# Changing a minibinder against immunity protein 63

The target is immunity protein 63 of a polymorphic toxin system from Nitrospirillum, possibly a single domain of it.

Target sequence: MNSIFKLEEIVKREMGDIISSYHLTIHAVSDSEVLLKSREYAIDVVADRDGVSLVYFDKRAKSIKGYNIFRFLVDKRRNQLDFAKNQPPTHSYPEFIELQTRSLANHLRKAAQDILSGSTEWIKAYSWPTLPPANEIAPLI

Starting binder: MTLEELYYALDGELPNIFGARYEDDGLVLFIRQFPDDNDAAVEEIKELIEEFDPSYEIKKAYAAPISGSLIVKVQRKQ

A model of the two together, with the target as the first chain:
């Protein structure tokens, strides 16, 4: 069943320009988790039952914490986001994840150029809720 | 209304639905929302369902722990 679904292939397809333009490397952690890495940061792309998440890690920080990029964008940059209308509900998990990855890629292109360039000012400008610990991902970033 | 018709009606009134999926006999909505606004969003969805077709109800609603997305499952009343 899961041999058909590989998040790395979806990310390469939907975010290839981002990966190339910002000099990121891609590392598949599993069929459902992919790291996009630079010298300064990593973005953990995670697909689960509830959709796709983009979790940012600043490699320069003393304490490694994961910051949900899209949560910040929706809260502080909503006017730069355009949610597609009249999209039919999906019938399969791979189709759902592909559409969400495409949407997140478009949001990154439109509203997150500073983030992708390595700025951390967006982290300082937002009141973060309790952040999940980064213990499992820290060796891989 | 069918589930598909209900979805398009809800999508017309809710600007931040970013995805939807059929699951069993219901419709799962994926909504980009603040966690502190989730209760208000759920009440708004409940009111819209009552307006559009009261034979449907919210079966469950929760915030995804990693993404922060509001997840709402809608199905016919049992």
């Amino acid at each position: 069943m899961n041999s058909i679904f590989k998040l790395e292939e979806i990310v390469k397809r939907e975010m290839g320009d981002i990966i190339s333009s910002y000099h990121l490397t891609i590392h598949a952690v599993s069929d459902s988790e992919v790291l996009l890495k630079s010298r300064e940061y990593a973005i953990d792309v995670v697909a689960d039952r509830d959709g796709v998440s983009l979790v940012y890690f600043d490699k320069r920080a003393k304490s490694i914490k994961g910051y949900n990029i899209f949560r910040f964008l929706v809260d502080k940059r909503r006017n730069q986001l355009d949610f597609a209308k009249n999209q039919p509900p999906t019938h399969s998990y791979p189709e759902f994840i592909e559409l969400q990855t495409r949407s997140l890629a478009n949001h990154l292109r439109k509203a997150a150029q500073d983030i992708l360039s390595g700025s951390t000012e967006w982290i300082k400008a937002y009141s973060w809720p309790t952040l999940p610990p980064a213990n499992e991902i820290a060796p891989l970033i | 209304m069918t589930l598909e018709e209900l979805y398009y009606a809800l999508d017309g009134e809710l600007p931040n639905i970013f995805g939807a999926r059929y699951e069993d006999d219901g419709l799962v909505l994926f909504i980009r929302q603040f966690p502190d606004d989730n209760d208000a969003a759920v009440e708004e969805i409940k009111e819209l369902i009552e307006e559009f077709d009261p034979s449907y109800e919210i079966k469950k609603a929760y915030a995804a722990p990693i993404s922060g997305s509001l997840i709402v499952k809608v199905q016919r009343k049992q």

All structures and binding outcomes here are computer predictions, not measurements.

## Mutant 1: p.Leu27Ile + p.Phe30His + p.Phe34Tyr

In the starting binder, strand 2 sets Leu27 against the target's Pro89 and Phe30 against its Asp50 and Phe96. Loop residue Phe34 touches the target's Asp75.

The mutant is expected to be a stronger binder and becomes the incumbent. All three positions keep their partners, His30 adds a hydrogen bond to the Asp50 backbone, and binder Asp36 gains a salt bridge with target Arg71. A polar ring plausibly suits this partly polar site, though no change is tested alone.

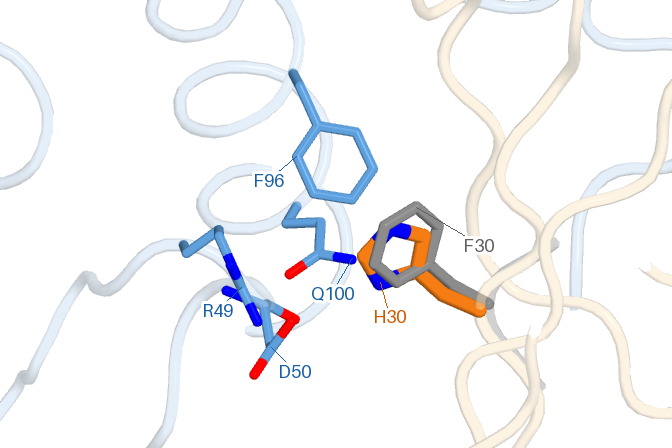
The p.Phe30His change near target Asp50 and Phe96, with the old side chain gray, the new one orange and target residues blue. Throughout, dashed lines are the polar contacts of just the one model drawn; only those that persist from model to model count as bonds in the text.

## Mutant 2: p.Tyr7Phe + p.Arg21Tyr + p.Gln33His

Tyr7, in helix 1, hydrogen-bonds to the target's Gln87 backbone and rests on its Pro89. Arg21, in strand 1, touches target Phe96, while Gln33 in strand 2 has no lasting partner.

These changes are predicted to be damaging. Tyr21 adds contact with target Thr90, and His33 stays unengaged. Phe7 keeps Pro89 but lacks the hydroxyl for the hydrogen bond, a possible cost here.

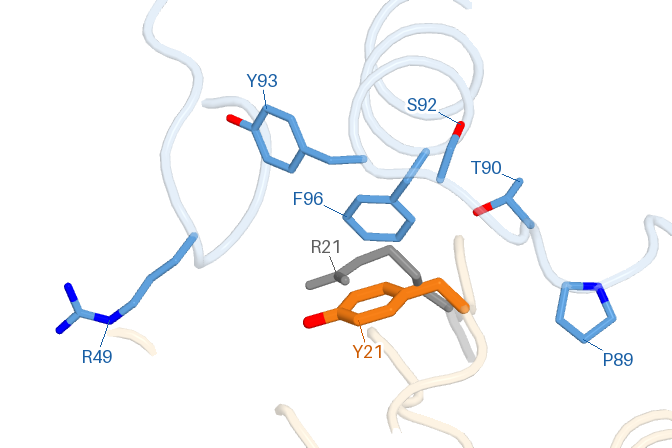
The p.Arg21Tyr change beside target Thr90, Tyr93 and Phe96.

## Mutant 3: p.Tyr7Phe + p.Tyr8Leu + p.Arg21Tyr

The same replacements at 7 and 21 now accompany one at helix residue Tyr8, which lies against the target's Asn86.

A much weaker binder is expected. Leu8 retains Asn86, but Tyr21 reaches only target Phe96. Both the hydrogen bond from position 7 and the binder's Asp36 salt bridge disappear, and these polar losses may add up.

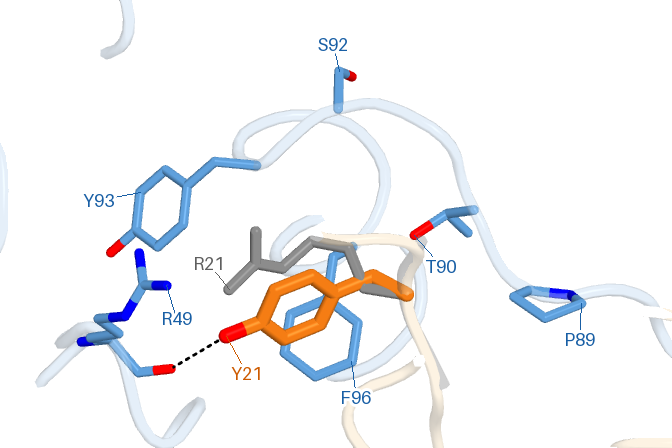
The p.Arg21Tyr change with target Pro89, Thr90 and Phe96.

## Mutant 4: p.Tyr7Phe + p.Phe18Met + p.Arg21Tyr

This time the pair is joined by a change at Phe18, a strand 1 residue touching the target's Phe83 and Gln100.

The combination is predicted to be severely damaging. No reliable bound arrangement emerges, so contacts cannot explain the result.

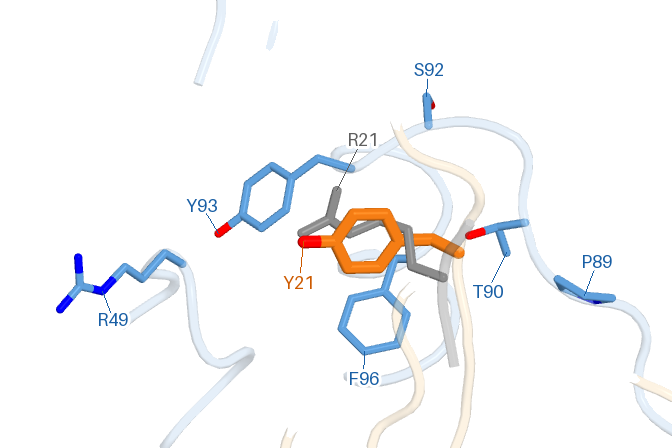
The p.Arg21Tyr site near target Ser92, Tyr93 and Phe96.

## Mutant 5: p.Ala20Val + p.Ile27Val + p.Ala64Tyr

Binder Ala20 and Ile27 both touch the target's Pro89, and Ala20 also pairs backbone to backbone with its Thr90. Ala64, in strand 3, sits against target Asp50.

This mutant is expected to be a far weaker binder, and its placement is uncertain. Enlarging two closely fitted alanines may cause crowding.

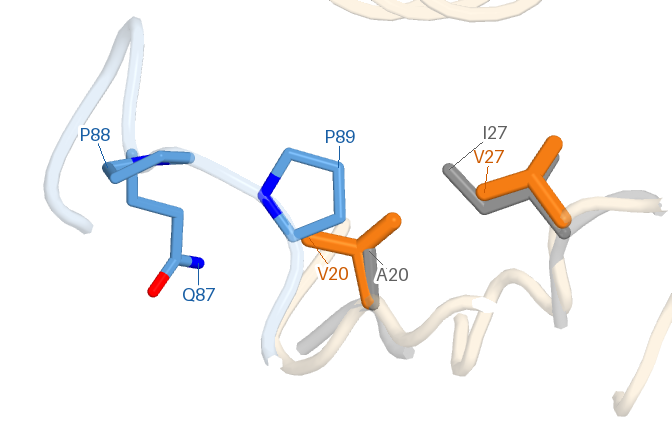
The p.Ala20Val and p.Ile27Val changes near target Gln87, Pro88 and Pro89.

## Mutant 6: p.Tyr7Phe + p.Phe18Met

Binder Tyr7 contacts target Gln87 and Pro89, and Phe18 contacts target Phe83 and Gln100. This is mutant 4 with Arg21 left in place.

The pair is predicted to be damaging, though less so than mutant 4, so Tyr21 appears unhelpful in that setting. Phe7 again loses its hydrogen bond, and Met18 touches only target Phe70. A flexible chain probably fills this aromatic patch less well than a ring.

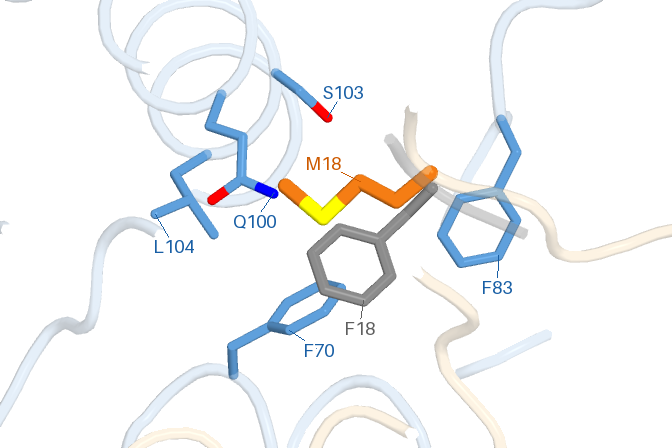
The p.Phe18Met change among target Phe70, Phe83, Gln100 and Leu104.

## Mutant 7: p.Tyr8Ser + p.Ala20Pro + p.Tyr22Ile

Binder Tyr8 touches target Asn86. In strand 1, Ala20 and Tyr22 meet the target's Pro89 and bond to its Thr90 backbone, with Tyr22 also reaching its His91.

The result is expected to be a weaker binder. Pro20 and Ile22 keep these contacts, but little Ser8 loses Asn86. Binder Gly19 gains a hydrogen bond to target Gln87, while Asp11 loses its salt bridge to target Lys85, suggesting a looser hold by the helix.

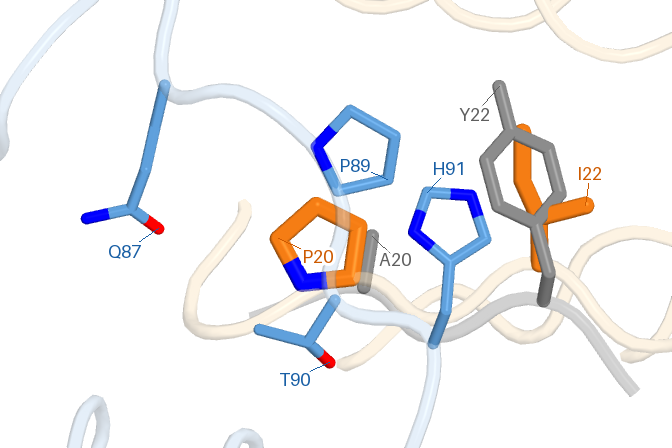
The p.Ala20Pro and p.Tyr22Ile changes along target Pro89, Thr90 and His91.

## Mutant 8: p.Tyr22Phe + p.Ile66Asn + p.Ser67Glu

Binder Tyr22 lines the target's Pro89 to His91 stretch. Loop residues Ile66 and Ser67 only graze its Ser53 and Asn68, with Ile66 also near its Val46 and Asp48.

Heavy damage is predicted, with no dependable model of the complex. A new negative charge near Asp48 could be unwelcome, but that is conjecture.

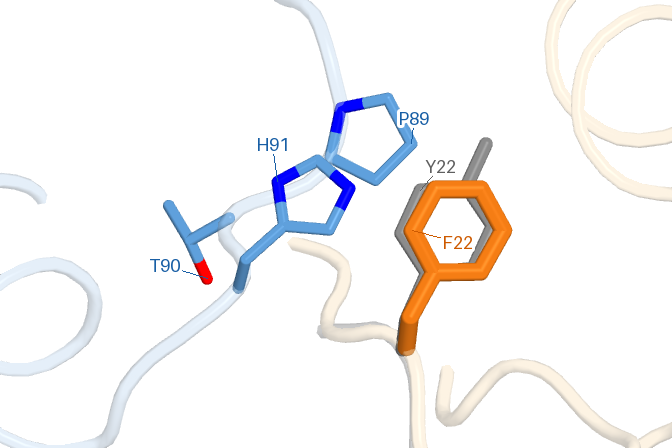
The p.Tyr22Phe site beside target Pro89, Thr90 and His91.

## Mutant 9: p.Tyr7Phe + p.Ala20Gly + p.Ala64Tyr

Binder Tyr7 and Ala20 share the target's Pro89, while Ala64 touches its Asp50.

Again a far weaker binder is expected, without a trustworthy docked structure. Glycine may loosen strand 1. Tyr64, shared with mutant 5, is also suspect, but both mutants alter position 20 too.

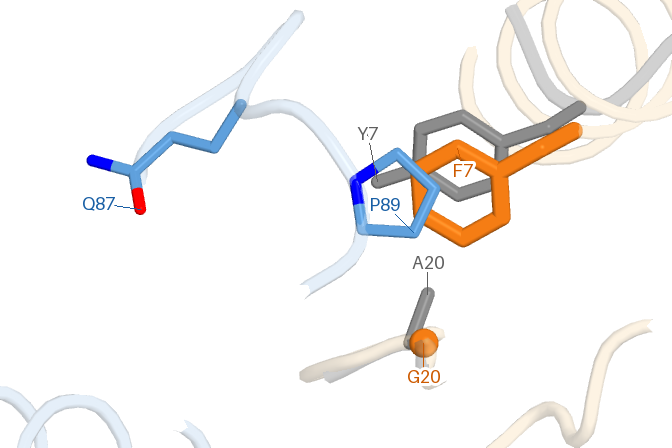
The p.Ala20Gly and p.Tyr7Phe changes near target Gln87 and Pro89.

## Mutant 10: p.Tyr7Phe + p.Arg21Tyr + p.Ile27Lys

The incumbent's Tyr7 and Ile27 both touch target Pro89, Tyr7 bonds to target Gln87, and Arg21 meets target Phe96.

This set is predicted to be highly advantageous and becomes the incumbent. Phe7 keeps only Pro89, while Tyr21 spreads over the target's Thr90, Tyr93 and Phe96. Binder Phe18 gains contact with target Ser103 and a backbone hydrogen bond to Gln100, although Arg32 leaves target Phe70 and Val74.

Lys27 has no lasting target contact. Since the other two changes also occur in losing mutants, it may act indirectly, letting the aromatic residues settle better.

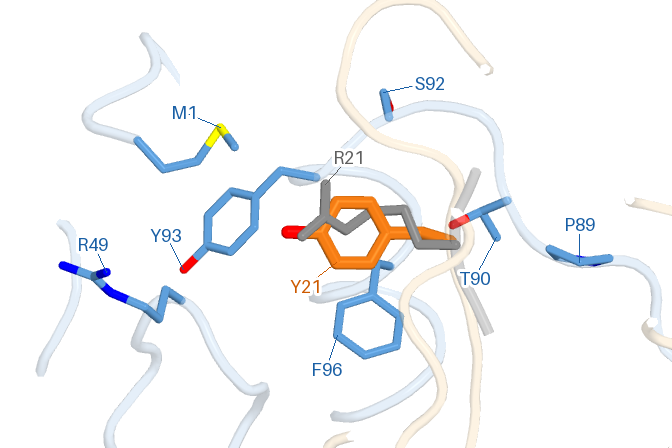
The p.Arg21Tyr change with target Thr90, Tyr93 and Phe96.

## Mutant 11: p.Tyr8Leu + p.Phe18Met + p.Ala63Ser

Binder Tyr8 now touches target Asn86 and Pro88. Phe18 nestles among the target's Phe70, Phe83, Gln100, Ser103 and Leu104, while Ala63 in strand 3 is unengaged.

The mutant is expected to be a weaker binder. Leu8 loses Pro88, and Ser63 finds no partner. Met18 keeps just Phe70 and the backbone bond to Gln100, so an underfilled pocket is the likeliest cause.

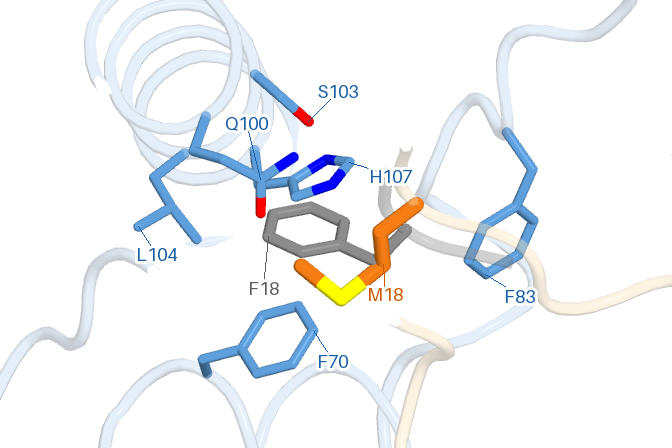
The p.Phe18Met change near target Phe70, Phe83, Leu104 and His107.

## Mutant 12: p.Tyr22Phe + p.Ser67Ala + p.Ile71Val

Binder Tyr22 lies along target Pro89 to His91, Ser67 hydrogen-bonds through its backbone to target Arg71, and Ile71 in strand 4 touches target Asp50.

These changes are predicted to be damaging. Phe22 and Val71 keep their partners, but Ala67 loses the bond and neighboring Ile66 slips off target Val46 and Ser53. A shifted loop may be responsible, along with the loss of the binder's Asp11 salt bridge.

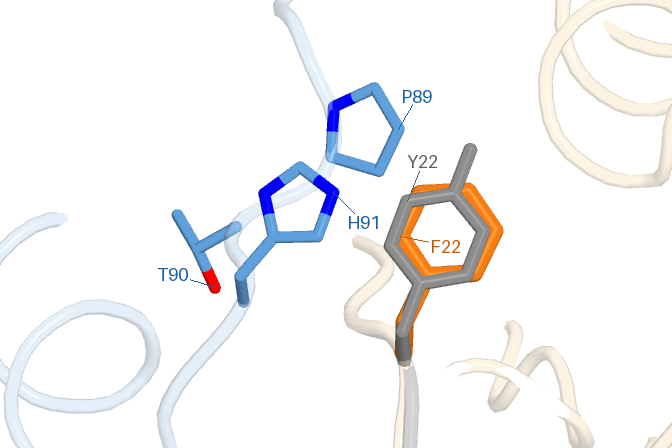
The p.Tyr22Phe change with target Pro89, Thr90 and His91.

## Mutant 13: p.Tyr8Leu + p.Ile66Leu

Binder Tyr8 contacts target Asn86 and Pro88, and Ile66 rests on target Val46 and Ser53.

A stronger binder is expected, and it becomes the incumbent. Leu66 keeps both partners, reaches target Pro132 and forms a backbone hydrogen bond to target Asn68. Leu8 retains Asn86, while binder Glu4 takes over Pro88 and Asn16 meets target Arg78. Leucine's more distant branch point may fit better at 66, though the two changes are not separated.

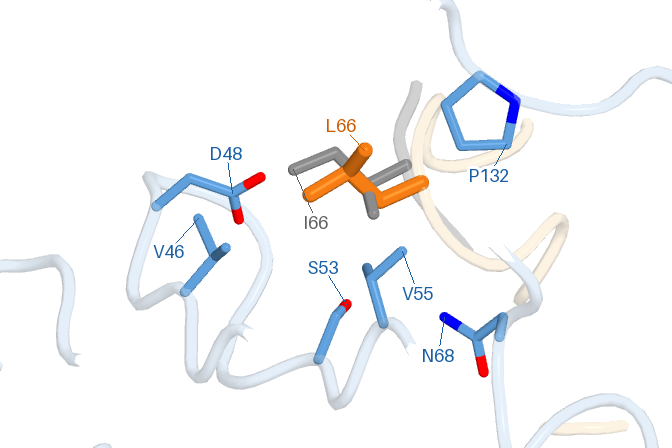
The p.Ile66Leu change among target Val46, Ser53, Asn68 and Pro132.

## Mutant 14: p.Glu4Trp + p.Phe18Tyr + p.Asp36Trp

Helix residue Glu4 touches target Pro88, and Phe18 occupies the pocket by target Phe70 and Leu104. Loop residue Asp36 now forms a salt bridge with target Arg78.

The trio is predicted to be severely damaging. Trp4 adds target Pro89, and Trp36 trades the salt bridge for target Arg71 and Asp75. Tyr18 loses Ser103 and Leu104, while binder Leu8 and Asn16 lose their contacts. The added bulk may push the surfaces apart, and a hydroxyl may suit the largely nonpolar pocket poorly.

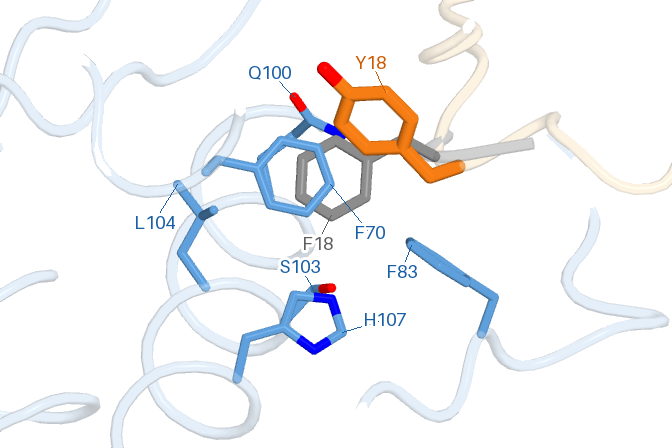
The p.Phe18Tyr change among target Phe70, Phe83, Ser103 and Leu104.

## Mutant 15: p.Tyr21Phe + p.Asp36Gly + p.Tyr62Arg

Binder Tyr21 covers target Thr90, Tyr93 and Phe96, and Asp36 pairs with target Arg78. Tyr62, in strand 3, touches and hydrogen-bonds to target Asp50.

This mutant is expected to be a weaker binder. Phe21 preserves its contacts and Arg62 forms a salt bridge with Asp50, but Gly36 contacts nothing steadily. Binder Asn16 and Phe18 also leave target Phe83, so losing the Arg78 anchor may loosen this side.

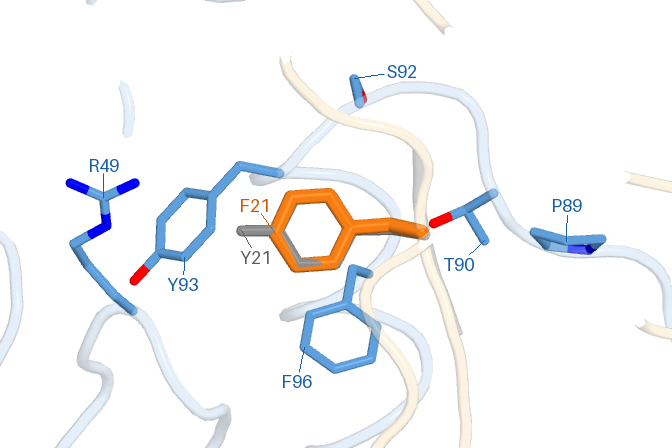
The p.Tyr21Phe change beside target Thr90, Tyr93 and Phe96.

## Mutant 16: p.Arg32Glu + p.Tyr34Phe

Arg32, in strand 2, lies against the target's Asp50 and Gly51 and hydrogen-bonds to its Ser53, Gln100 and Val52 backbone. Binder Tyr34 touches target Phe70, Arg71 and Val74.

The pair is predicted to be damaging. Phe34 keeps its partners, but Glu32 retains only Gln100, and binder Phe18 loses its backbone bond to that residue. Glutamate probably fails to replace arginine's reach and hydrogen-bond donors, and it brings negative charge near Asp50.

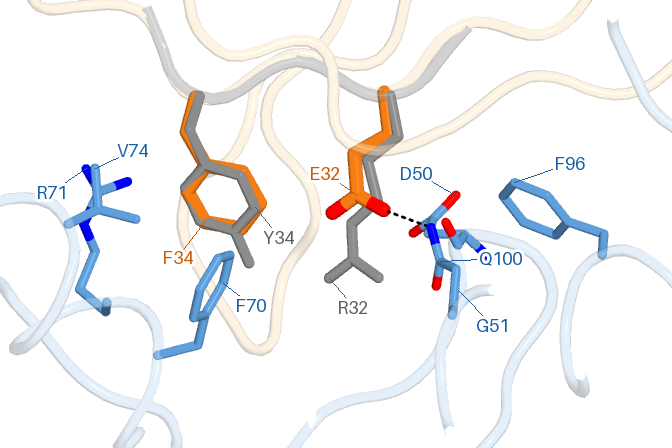
The p.Arg32Glu and p.Tyr34Phe changes near target Asp50, Phe70, Arg71 and Gln100.

## What this target wants

The best design is mutant 13, expected to be a much stronger binder than the start, with a confidently modelled interface. It carries p.Tyr7Phe + p.Tyr8Leu + p.Arg21Tyr + p.Leu27Lys + p.Phe30His + p.Phe34Tyr + p.Ile66Leu.

Final binder: MTLEELFLALDGELPNIFGAYYEDDGKVLHIRQYPDDNDAAVEEIKELIEEFDPSYEIKKAYAAPLSGSLIVKVQRKQ

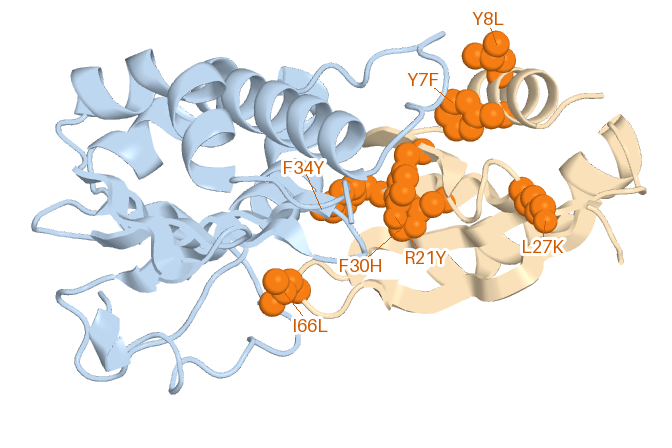
The final complex, with the target pale blue, the binder pale orange and side chains that differ from the start as orange spheres.

The predictions favor a binder that follows the target's Lys85 to His91 loop, with Asp11 pairing with Lys85, Phe7 on Pro89, and Ala20 and Tyr22 bonding to the Thr90 backbone. They favor phenylalanine at 18 for the target's Phe70, Phe83 and Leu104 pocket, and leucine at 66 for its Val46 and Pro132. Tyrosine at 21 suits target Tyr93 and Phe96, but is favored only alongside Lys27.

Around the target's Asp50, the preferred binder residues are the hydrogen-bond donors His30, Arg32 and Tyr62, with a small Ala64. An aromatic ring at 34 covers target Val74, and Asp36 complements target Arg78.

The predictions argue against methionine or tyrosine at 18, replacing Ala20 or Tyr22, bulk at 64, acidic residues at 32 or 67, and removing the charge at 36. Every change was tested in combination, so these preferences remain inferences.